Substitutions in a nanobody designed against an Azospirillaceae inclusion body protein

The starting design is a 115-residue nanobody (VHH) that sits on a mostly loop-built surface of an inclusion body protein from Azospirillaceae. The target sequence may represent one domain of that protein. All structures and binding outcomes here are predictions from modeled interfaces, not measurements.

Target: MSTIDIDVVIDTQAVQGLALNPNNSSSNPLPIGHNYAYMITQPKYTISGQATGDLTIRAQEDDVVRWWTVSLYADQRVYAIVYNITKIYSTDPTVITDFIYSTHAQSIPIPNAGNFTQYTMKNEDVSYIQANVEATGSESYGVSFYLVQINADGSNSVVGYYNWDPKITVNN

Starting nanobody: QVQLQESGGGLVQAGGSLRLSCAASGSIDDDGFVTWYRQAPGKQREWVATMRRYGELFYASSVEGRFTLSRDNAKNTVYLQMNSLKPEDTAVYYCNLDKDGEEYWGQGTQVTVSS

The predicted pose of the binder on its target:
Amino acid sequence: MSTIDIDVVIDTQAVQGLALNPNNSSSNPLPIGHNYAYMITQPKYTISGQATGDLTIRAQEDDVVRWWTVSLYADQRVYAIVYNITKIYSTDPTVITDFIYSTHAQSIPIPNAGNFTQYTMKNEDVSYIQANVEATGSESYGVSFYLVQINADGSNSVVGYYNWDPKITVNN
Amino acid sequence: QVQLQESGGGLVQAGGSLRLSCAASGSIDDDGFVTWYRQAPGKQREWVATMRRYGELFYASSVEGRFTLSRDNAKNTVYLQMNSLKPEDTAVYYCNLDKDGEEYWGQGTQVTVSS
């Protein structure tokens, strides 16, 4: 049993350029294509599609897959939050199941201003979504995320809700 | 390397119909993700309809029941049948293809609905 971590890097600037559907909400996200996110994992788990929206992993039954979001841009006024990973096509085999949405506190080292050879520990909340690999096969699953804008006055607002359908293929 | 060409726009009276075509120079039926957008003057581009994997169809609520996506695999063409047209459907309509990690846009076709 292995734990396979997938970094979901979202191109928040490109996503912001998209016009929203009417009544855009967490239950009615804008369907988007596969060129707005980059899904990255270790080479040993990659069959194809490394750093694309259609990553194909090499896994075995009883493996755990975890998705977490990192920003493509260091100077952040817009953050992406993946809020849902689901089965969407009944005609696909059920490859991943038992989704768990996790948020937990973690103490992480942050480099000191003016001297990056030293660090200070900071408590941060970290989050991910995980699933179990139940079977071999290929499944197109849904990934839903939203963008939060940090405004110049320190307030924040939701920009929009978005969804795409990457593919996972689990070979023996 | 895929080129898209929209056609079928024009002037039509309210309540009328038009059929838009999006012809691709290559195959669009594998993992192709085809979307129609529209943009009225002075407005942001609006999502209209999407064909996802396996031919699954999604429509904006403003067009559901009036617009229908379909495709002809032999011609590598996706169609948007627009019925019961309203003046608020007036816009330039754009076809977008997302395939093999690449995104392709057509040049757009004008639809004008008079009352």
């Amino acid at each position: 049993m292995s734990t396979i971590d997938i970094d979901v890097v979202i191109d928040t600037q490109a996503v912001q350029g998209l016009a929203l559907n009417p009544n855009n909400s967490s239950s009615n996200p804008l369907p988007i294509g596969h060129n707005y996110a980059y899904m990255i994992t270790q080479p040993k788990y990659t069959i194809s599609g490394q750093a694309t929206g259609d990553l194909t992993i090499r896994a075995q039954e009883d493996d755990v897959v975890r998705w977490w979001t990192v920003s493509l841009y260091a100077d952040q006024r817009v953050y992406a939050i993946v809020y849902n990973i689901t089965k969407i096509y009944s005609t696909d085999p059920t490859v991943i199941t038992d989704f768990i949405y996790s948020t937990h506190a973690q103490s992480i080292p942050i480099p000191n201003a003016g001297n990056f050879t030293q660090y200070t520990m900071k408590n941060e909340d970290v989050s991910y979504i995980q699933a179990n690999v139940e079977a071999t096969g290929s499944e197109s699953y849904g990934v839903s995320f939203y963008l939060v804008q940090i405004n110049a006055d320190g307030s924040n607002s939701v920009v929009g809700y978005y969804n795409w359908d990457p593919k996972i293929t689990v070979n023996n | 390397q895929v080129q898209l060409q929209e056609s079928g726009g024009g002037l039509v009276q309210a309540g009328g119909s038009l059929r838009l075509s999006c012809a691709a120079s290559g195959s669009i039926d594998d993992d192709g993700f085809v979307t129609w957008y529209r943009q009225a003057p002075g407005k942001q581009r609006e999502w209209v309809a999407t064909m996802r994997r396996y031919g699954e169809l999604f429509y904006a609520s403003s067009v559901e029941g009036r617009f229908t996506l379909s495709r002809d695999n032999a011609k590598n063409t996706v169609y948007l049948q627009m019925n019961s047209l309203k003046p608020e459907d007036t816009a330039v309509y754009y076809c977008n293809l997302d395939k093999d990690g690449e995104e392709y846009w057509g040049q757009g076709t004008q639809v004008t609905v008079s009352s």

Numbering is sequential along each chain and follows no antibody scheme. In CDR1, D31 pairs with target K167, and F33 lies against target P31 to H34. In CDR2, R52 hydrogen-bonds to target Y89 and N163, R53 forms salt bridges with target D54 and D165, and Y54 meets target Y89 and D92. D98 in CDR3 contacts target G33 to N35, while framework W47 rests on target N21 and L30. Each candidate is made from and compared with the current lead, initially this design.

(1) The first candidate changes F to T at position 33, removing a CDR1 ring that lies against target P31, I32, G33 and H34. Predicted affinity rises, and it becomes the current lead. T33 touches only target G33, but binder Y37, W47 and T50 gain contacts with target A19, P22 and P31, respectively. The smaller side chain may let the framework settle closer.

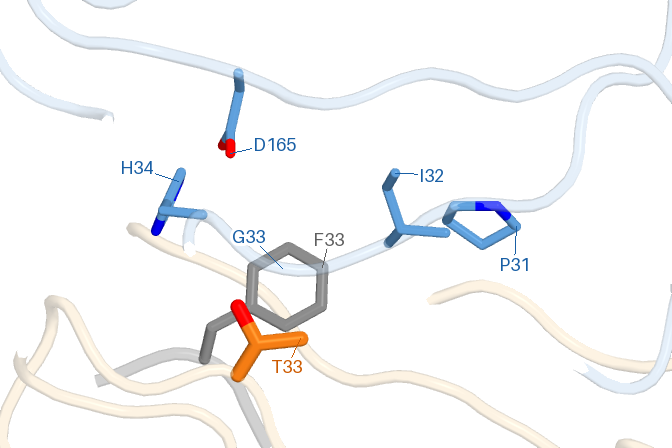
F to T at position 33 near target P31 to H34 and D165, with the old side chain gray, the new one orange and target residues blue. These views use one predicted model apiece and draw its polar contacts as dashes; the description keeps to bonds found in a majority of the models.

(2) E to R at position 56 replaces a CDR2 acid that hydrogen-bonds to target Y89 and sits near the like charge of target D165. The candidate scores below the current lead and is dropped. R56 still rests on target Y89, but without the hydrogen bond or a salt bridge, and binder Y54 loses contact with target D92. The reversed charge apparently finds no partner here.

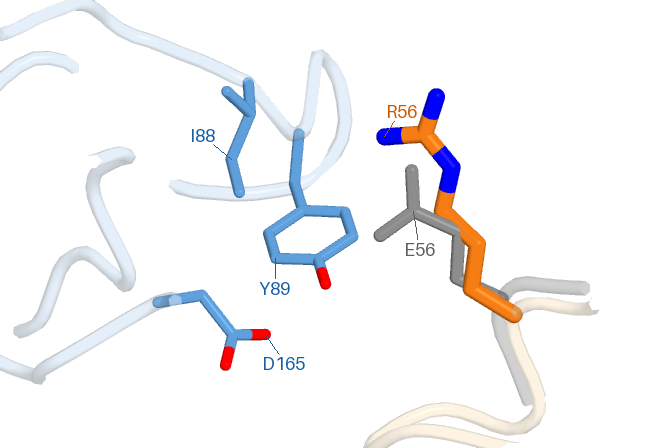
E to R at position 56, with target I88, Y89 and D165.

(3) D to F at position 98 removes a CDR3 carboxylate that touches target G33 and hydrogen-bonds to target N35. This is predicted to weaken binding sharply and is not kept. No reliable pose emerges, plausibly because a bulky nonpolar ring suits this polar loop poorly.

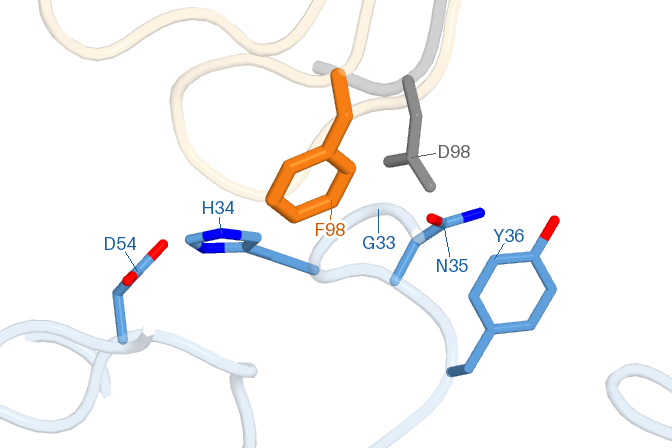
D to F at position 98, with target G33 to Y36 and D54.

(4) D to E at position 98 lengthens the same acid beside target G33 and N35. The substitution is expected to help and is carried forward. E98 now contacts and hydrogen-bonds to target Y36, probably thanks to its extra reach. Binder R52 also gains a hydrogen bond to the target I32 backbone, and S61 to target N23.

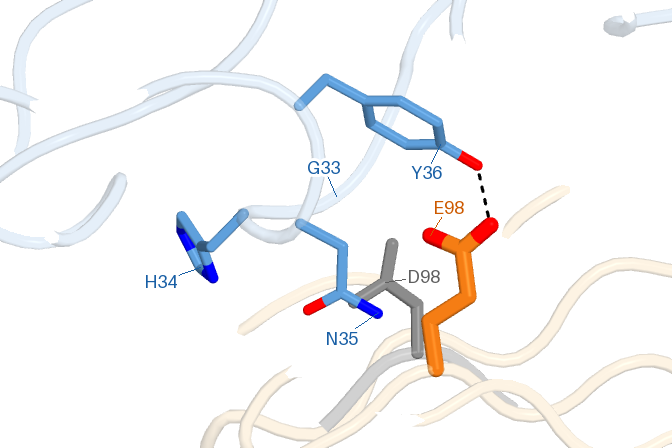
D to E at position 98, with target G33 to Y36.

(5) This candidate combines R to Y at position 53 with E to F at position 98. R53 pairs with target D54 and bonds to target S140 and the D165 backbone, while E98 bonds to target Y36. Predicted affinity falls steeply, and both are discarded. The model finds no convincing placement. Since F98 was damaging alone in candidate 3, the effect of Y53 is unknown.

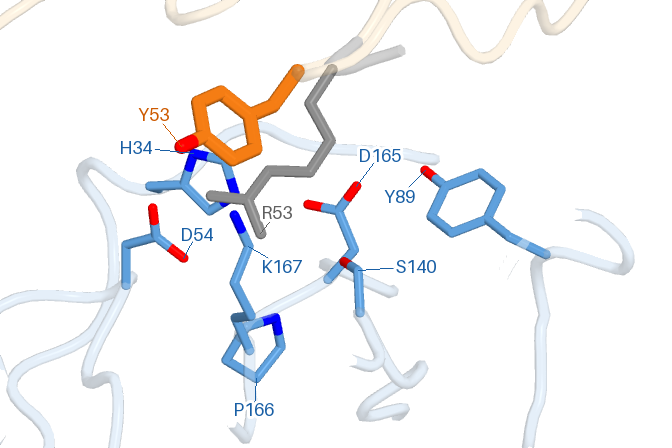
R to Y at position 53, with the variant laid onto the earlier pose near target H34, D54, Y89 and D165.

(6) R to K at position 52 alters a CDR2 residue that bonds to target N163 and the I32 backbone, lies on target W164 and pairs with target D165. The candidate scores far below the current lead, which stays. Its pose cannot be assigned with confidence. Lysine keeps the charge, so the broad hydrogen-bonding guanidinium group of arginine likely matters.

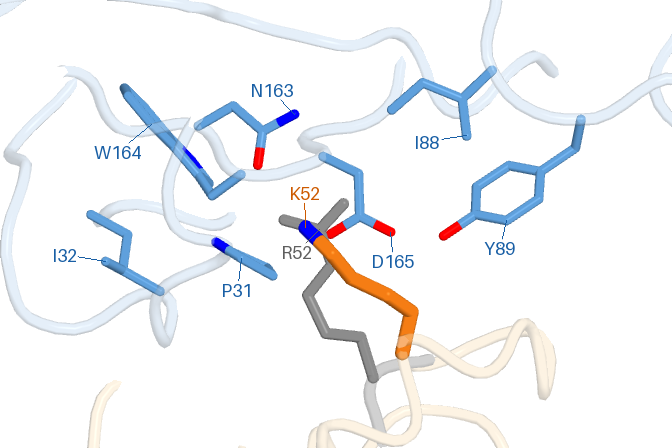
R to K at position 52, with target P31, I32, Y89 and N163 to D165.

(7) E to R at position 56 returns, now in a lead where E56 simply rests on target Y89. It is predicted to boost binding and is adopted. R56 keeps that contact, forms a salt bridge with target D92 and hydrogen-bonds to target S140. The sequence differs from candidate 2 only by E98, suggesting that this distant substitution adjusts the fit enough for arginine to reach an acid.

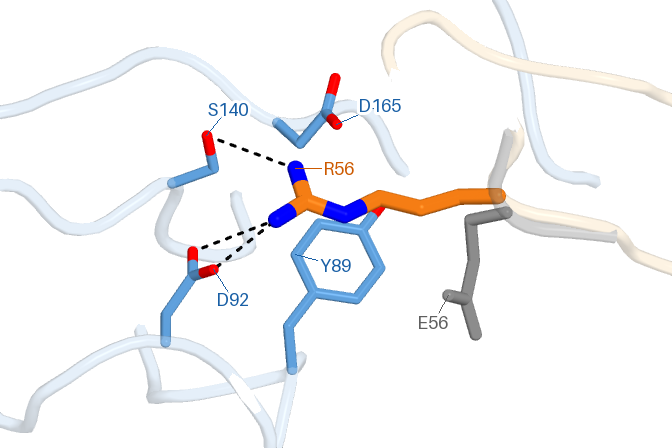
E to R at position 56, with target Y89, D92, S140 and D165.

(8) Y to P at position 54 accompanies K to T at position 99. Y54 hydrogen-bonds to target K167, while K99 only grazes target N35. Predicted affinity rises, and both enter the current lead. P54 has no consistent target contact and T99 remains marginal, but binder R52 and R53 engage target H34, and R53 regains its salt bridge with target D165. Proline may shape CDR2 favorably, although neither substitution is tested alone.

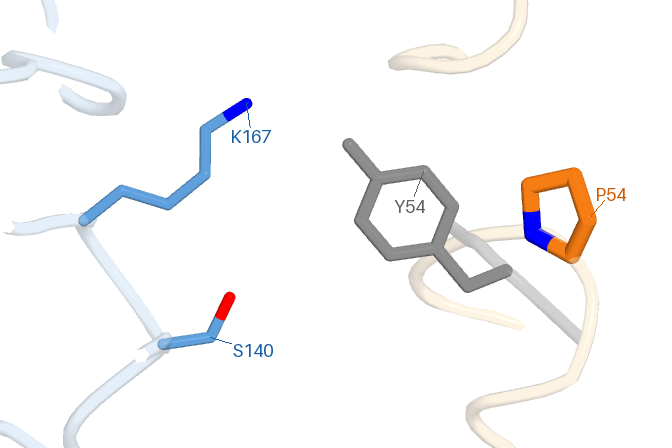
Y to P at position 54, with target S140 and K167.

(9) R to F at position 56 replaces the arginine that lies on target Y89 and pairs with target D92. This is expected to hurt considerably and is rejected. F56 still touches target Y89, but the pose shifts, binder R53 takes over target D92, and the framework leaves target A19. Ring contact alone seems unable to replace the charge pair.

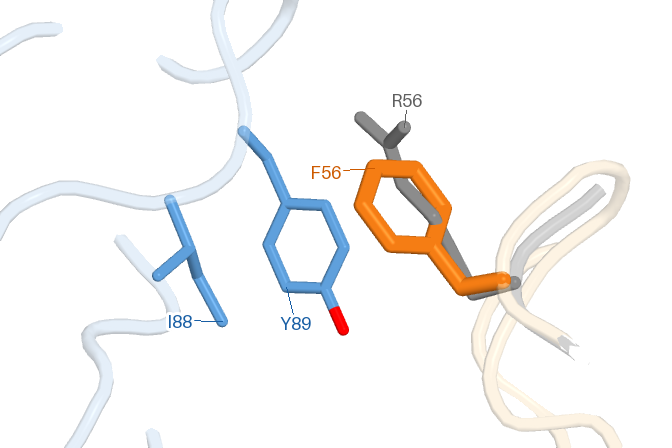
R to F at position 56, with the old binder laid onto the new pose near target I88 and Y89.

(10) T to V at position 50 modifies a CDR2 residue that lightly brushes target P31. The candidate scores below the current lead and is set aside. V50 sits more firmly on target P31, while binder R45 loses target A19. These small changes do not clearly explain the result.

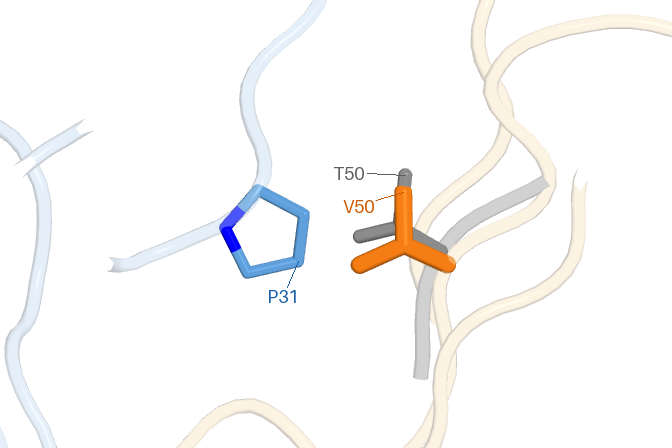
T to V at position 50, with target P31.

(11) R to W at position 52 replaces a residue that now touches target P31, H34 and W164, bonds to target I32, Y89 and N163, and pairs with target D165. Predicted affinity falls, so R52 stays. W52 preserves much of the packing and the bond to the target I32 backbone, but loses the other polar links. That partial mimicry may explain why it fares less badly than lysine.

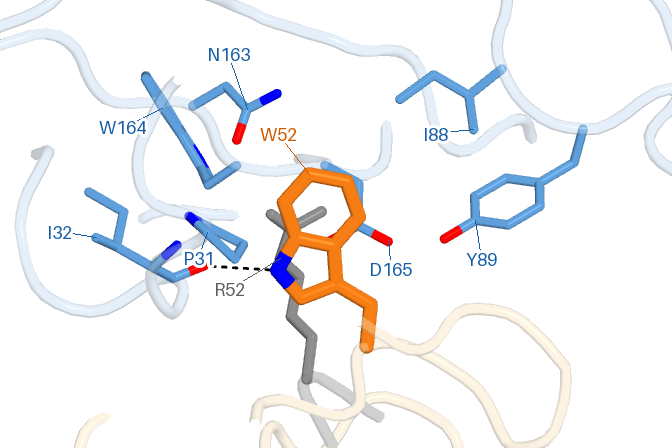
R to W at position 52, with target P31, I32, Y89 and N163 to D165.

(12) R to M at position 52 alters the same network around target I32, Y89, N163 and D165. It is predicted to diminish binding greatly and is not retained. M52 fits against target P31, I32, W164 and D165 without hydrogen bonds or a salt bridge. Filling the space appears insufficient.

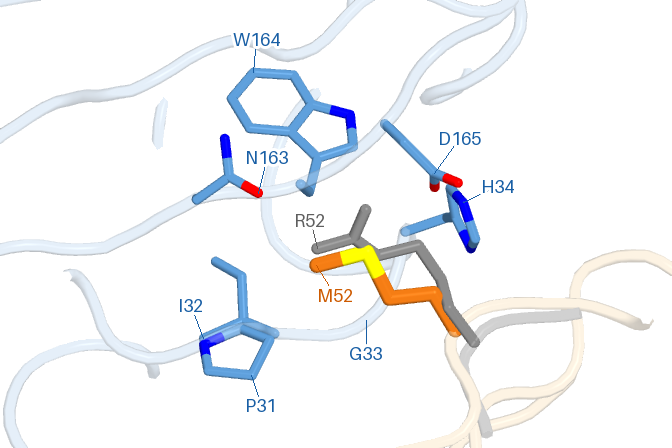
R to M at position 52, with target P31 to H34 and N163 to D165.

(13) R to K at position 56 is paired with E to V at position 98, changing the partners of target Y89 and D92 and of target Y36, respectively. Together they score far below the current lead and are dropped. K56 touches target Y89 without pairing with target D92. V98 lies on target H34 and N35, and the backbones of binder G101 and E102 release target N35. Either substitution could be responsible, as both give up polar contacts.

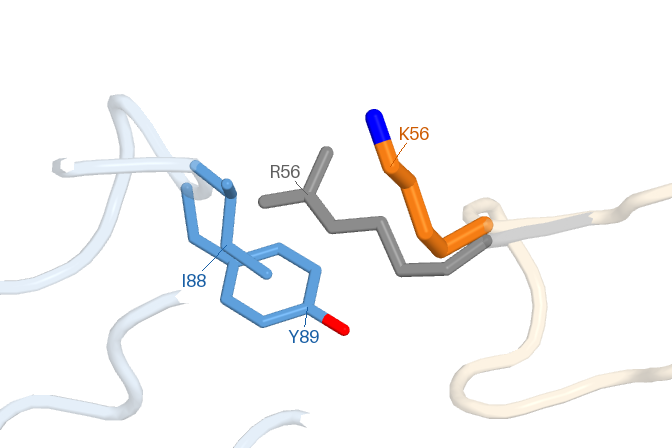
R to K at position 56, with the old binder laid onto the new pose near target I88 and Y89.

(14) G to D at position 101 adds a side chain where the CDR3 backbone hydrogen-bonds to target N35. Predicted affinity is essentially unchanged, and the current lead stands. D101 only skims target N35, and the backbone bond from binder E102 also disappears, suggesting that these bonds contribute little.

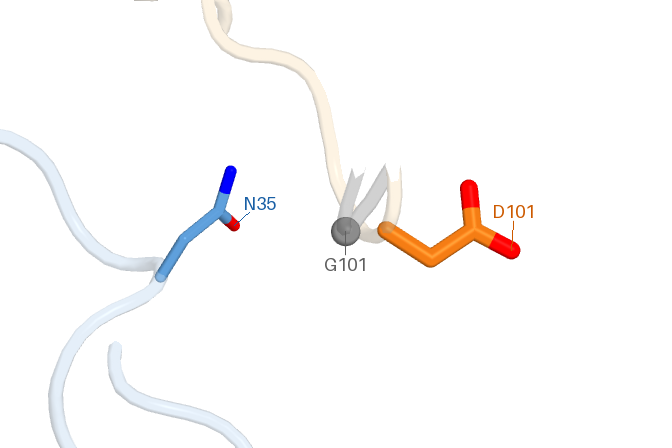
G to D at position 101, with target N35.

(15) R to F at position 52 and R to G at position 56 remove the arginines paired with target D165 and D92, respectively. The combination is predicted to weaken binding severely and is discarded. F52 packs around target P31 and W164 without polar bonds, and G56 scarcely reaches target Y89. Both lost salt bridges may contribute, but their effects cannot be separated.

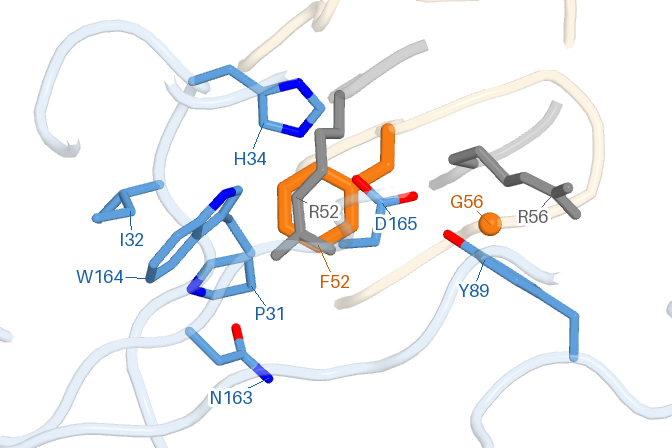
R to F at position 52 and R to G at position 56, with target P31, I32, Y89 and N163 to D165.

(16) T to Y at position 33 comes with R to N at position 53. T33 touches target G33, while R53 bonds to target H34 and pairs with target D54 and D165. Predicted affinity falls sharply, and neither is kept. No dependable pose is found. Renewed bulk at position 33 and lost charge at position 53 are both plausible causes.

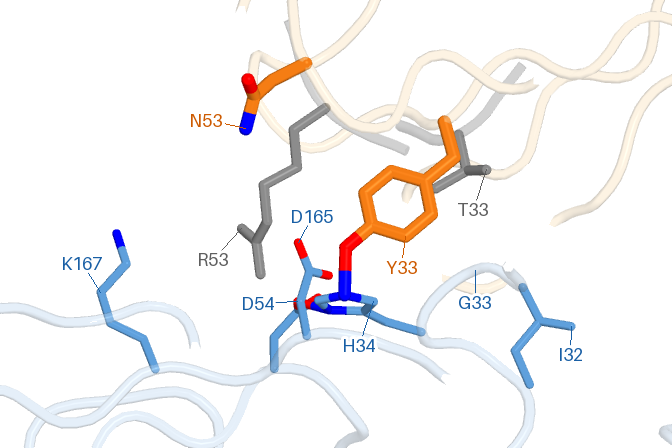
T to Y at position 33 and R to N at position 53, with target I32 to H34, D54, D165 and K167.

(17) D to E at position 31 extends a CDR1 acid that makes only faint contact with target H34. The candidate scores level with the current lead, so D31 stays. E31 approaches the like charge of target D54, apparently at little cost.

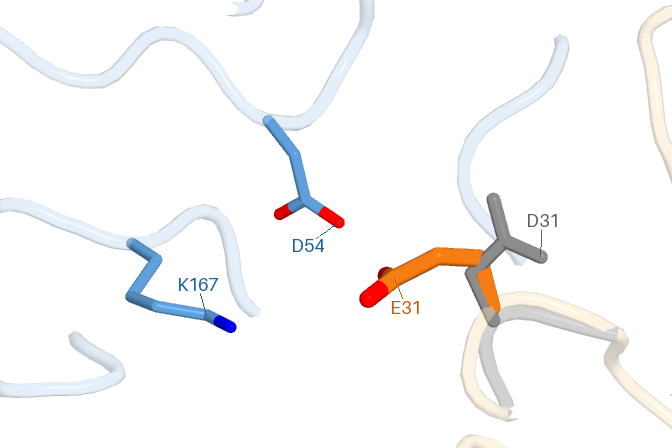
D to E at position 31, with target D54 and K167.

The best design is candidate 8, which carries T33, P54, R56, E98 and T99. It scores far above the starting design, and its interface is modeled with confidence.

Final nanobody: QVQLQESGGGLVQAGGSLRLSCAASGSIDDDGTVTWYRQAPGKQREWVATMRRPGRLFYASSVEGRFTLSRDNAKNTVYLQMNSLKPEDTAVYYCNLETDGEEYWGQGTQVTVSS

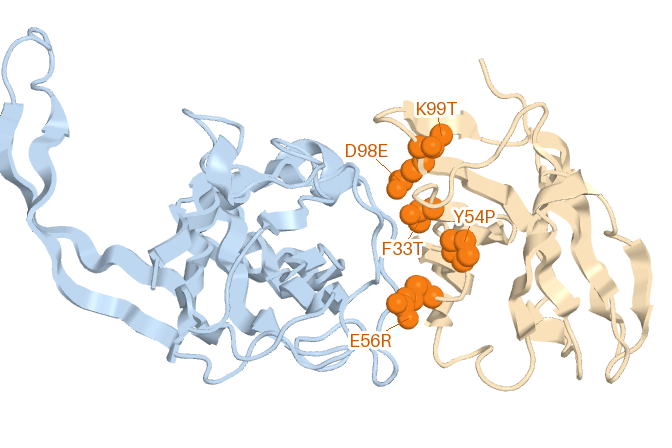
The final complex, with the target pale blue, the binder pale orange and side chains that differ from the start as orange spheres.

For this target, the predictions favor CDR2 arginines facing its acidic residues. Binder R52 has the clearest support, combining a salt bridge to target D165 with hydrogen bonds to target I32, Y89 and N163. R56 is favored when it can reach target D92, as it does alongside E98. R53 pairs with target D54 and D165, although it is never changed alone.

Around the target loop from P31 to Y36, the predictions favor a small threonine at binder position 33 and a glutamate at position 98 that reaches target Y36. Framework Y37, R45, W47 and S61 add contacts with target A19, N21, N23, L30 and P31. P54 and T99 are supported only as a pair, and positions 31 and 101 tolerate the acids tried. The predictions argue against lysine or nonpolar side chains at position 52, phenylalanine at positions 33, 56 and 98, and valine at position 50.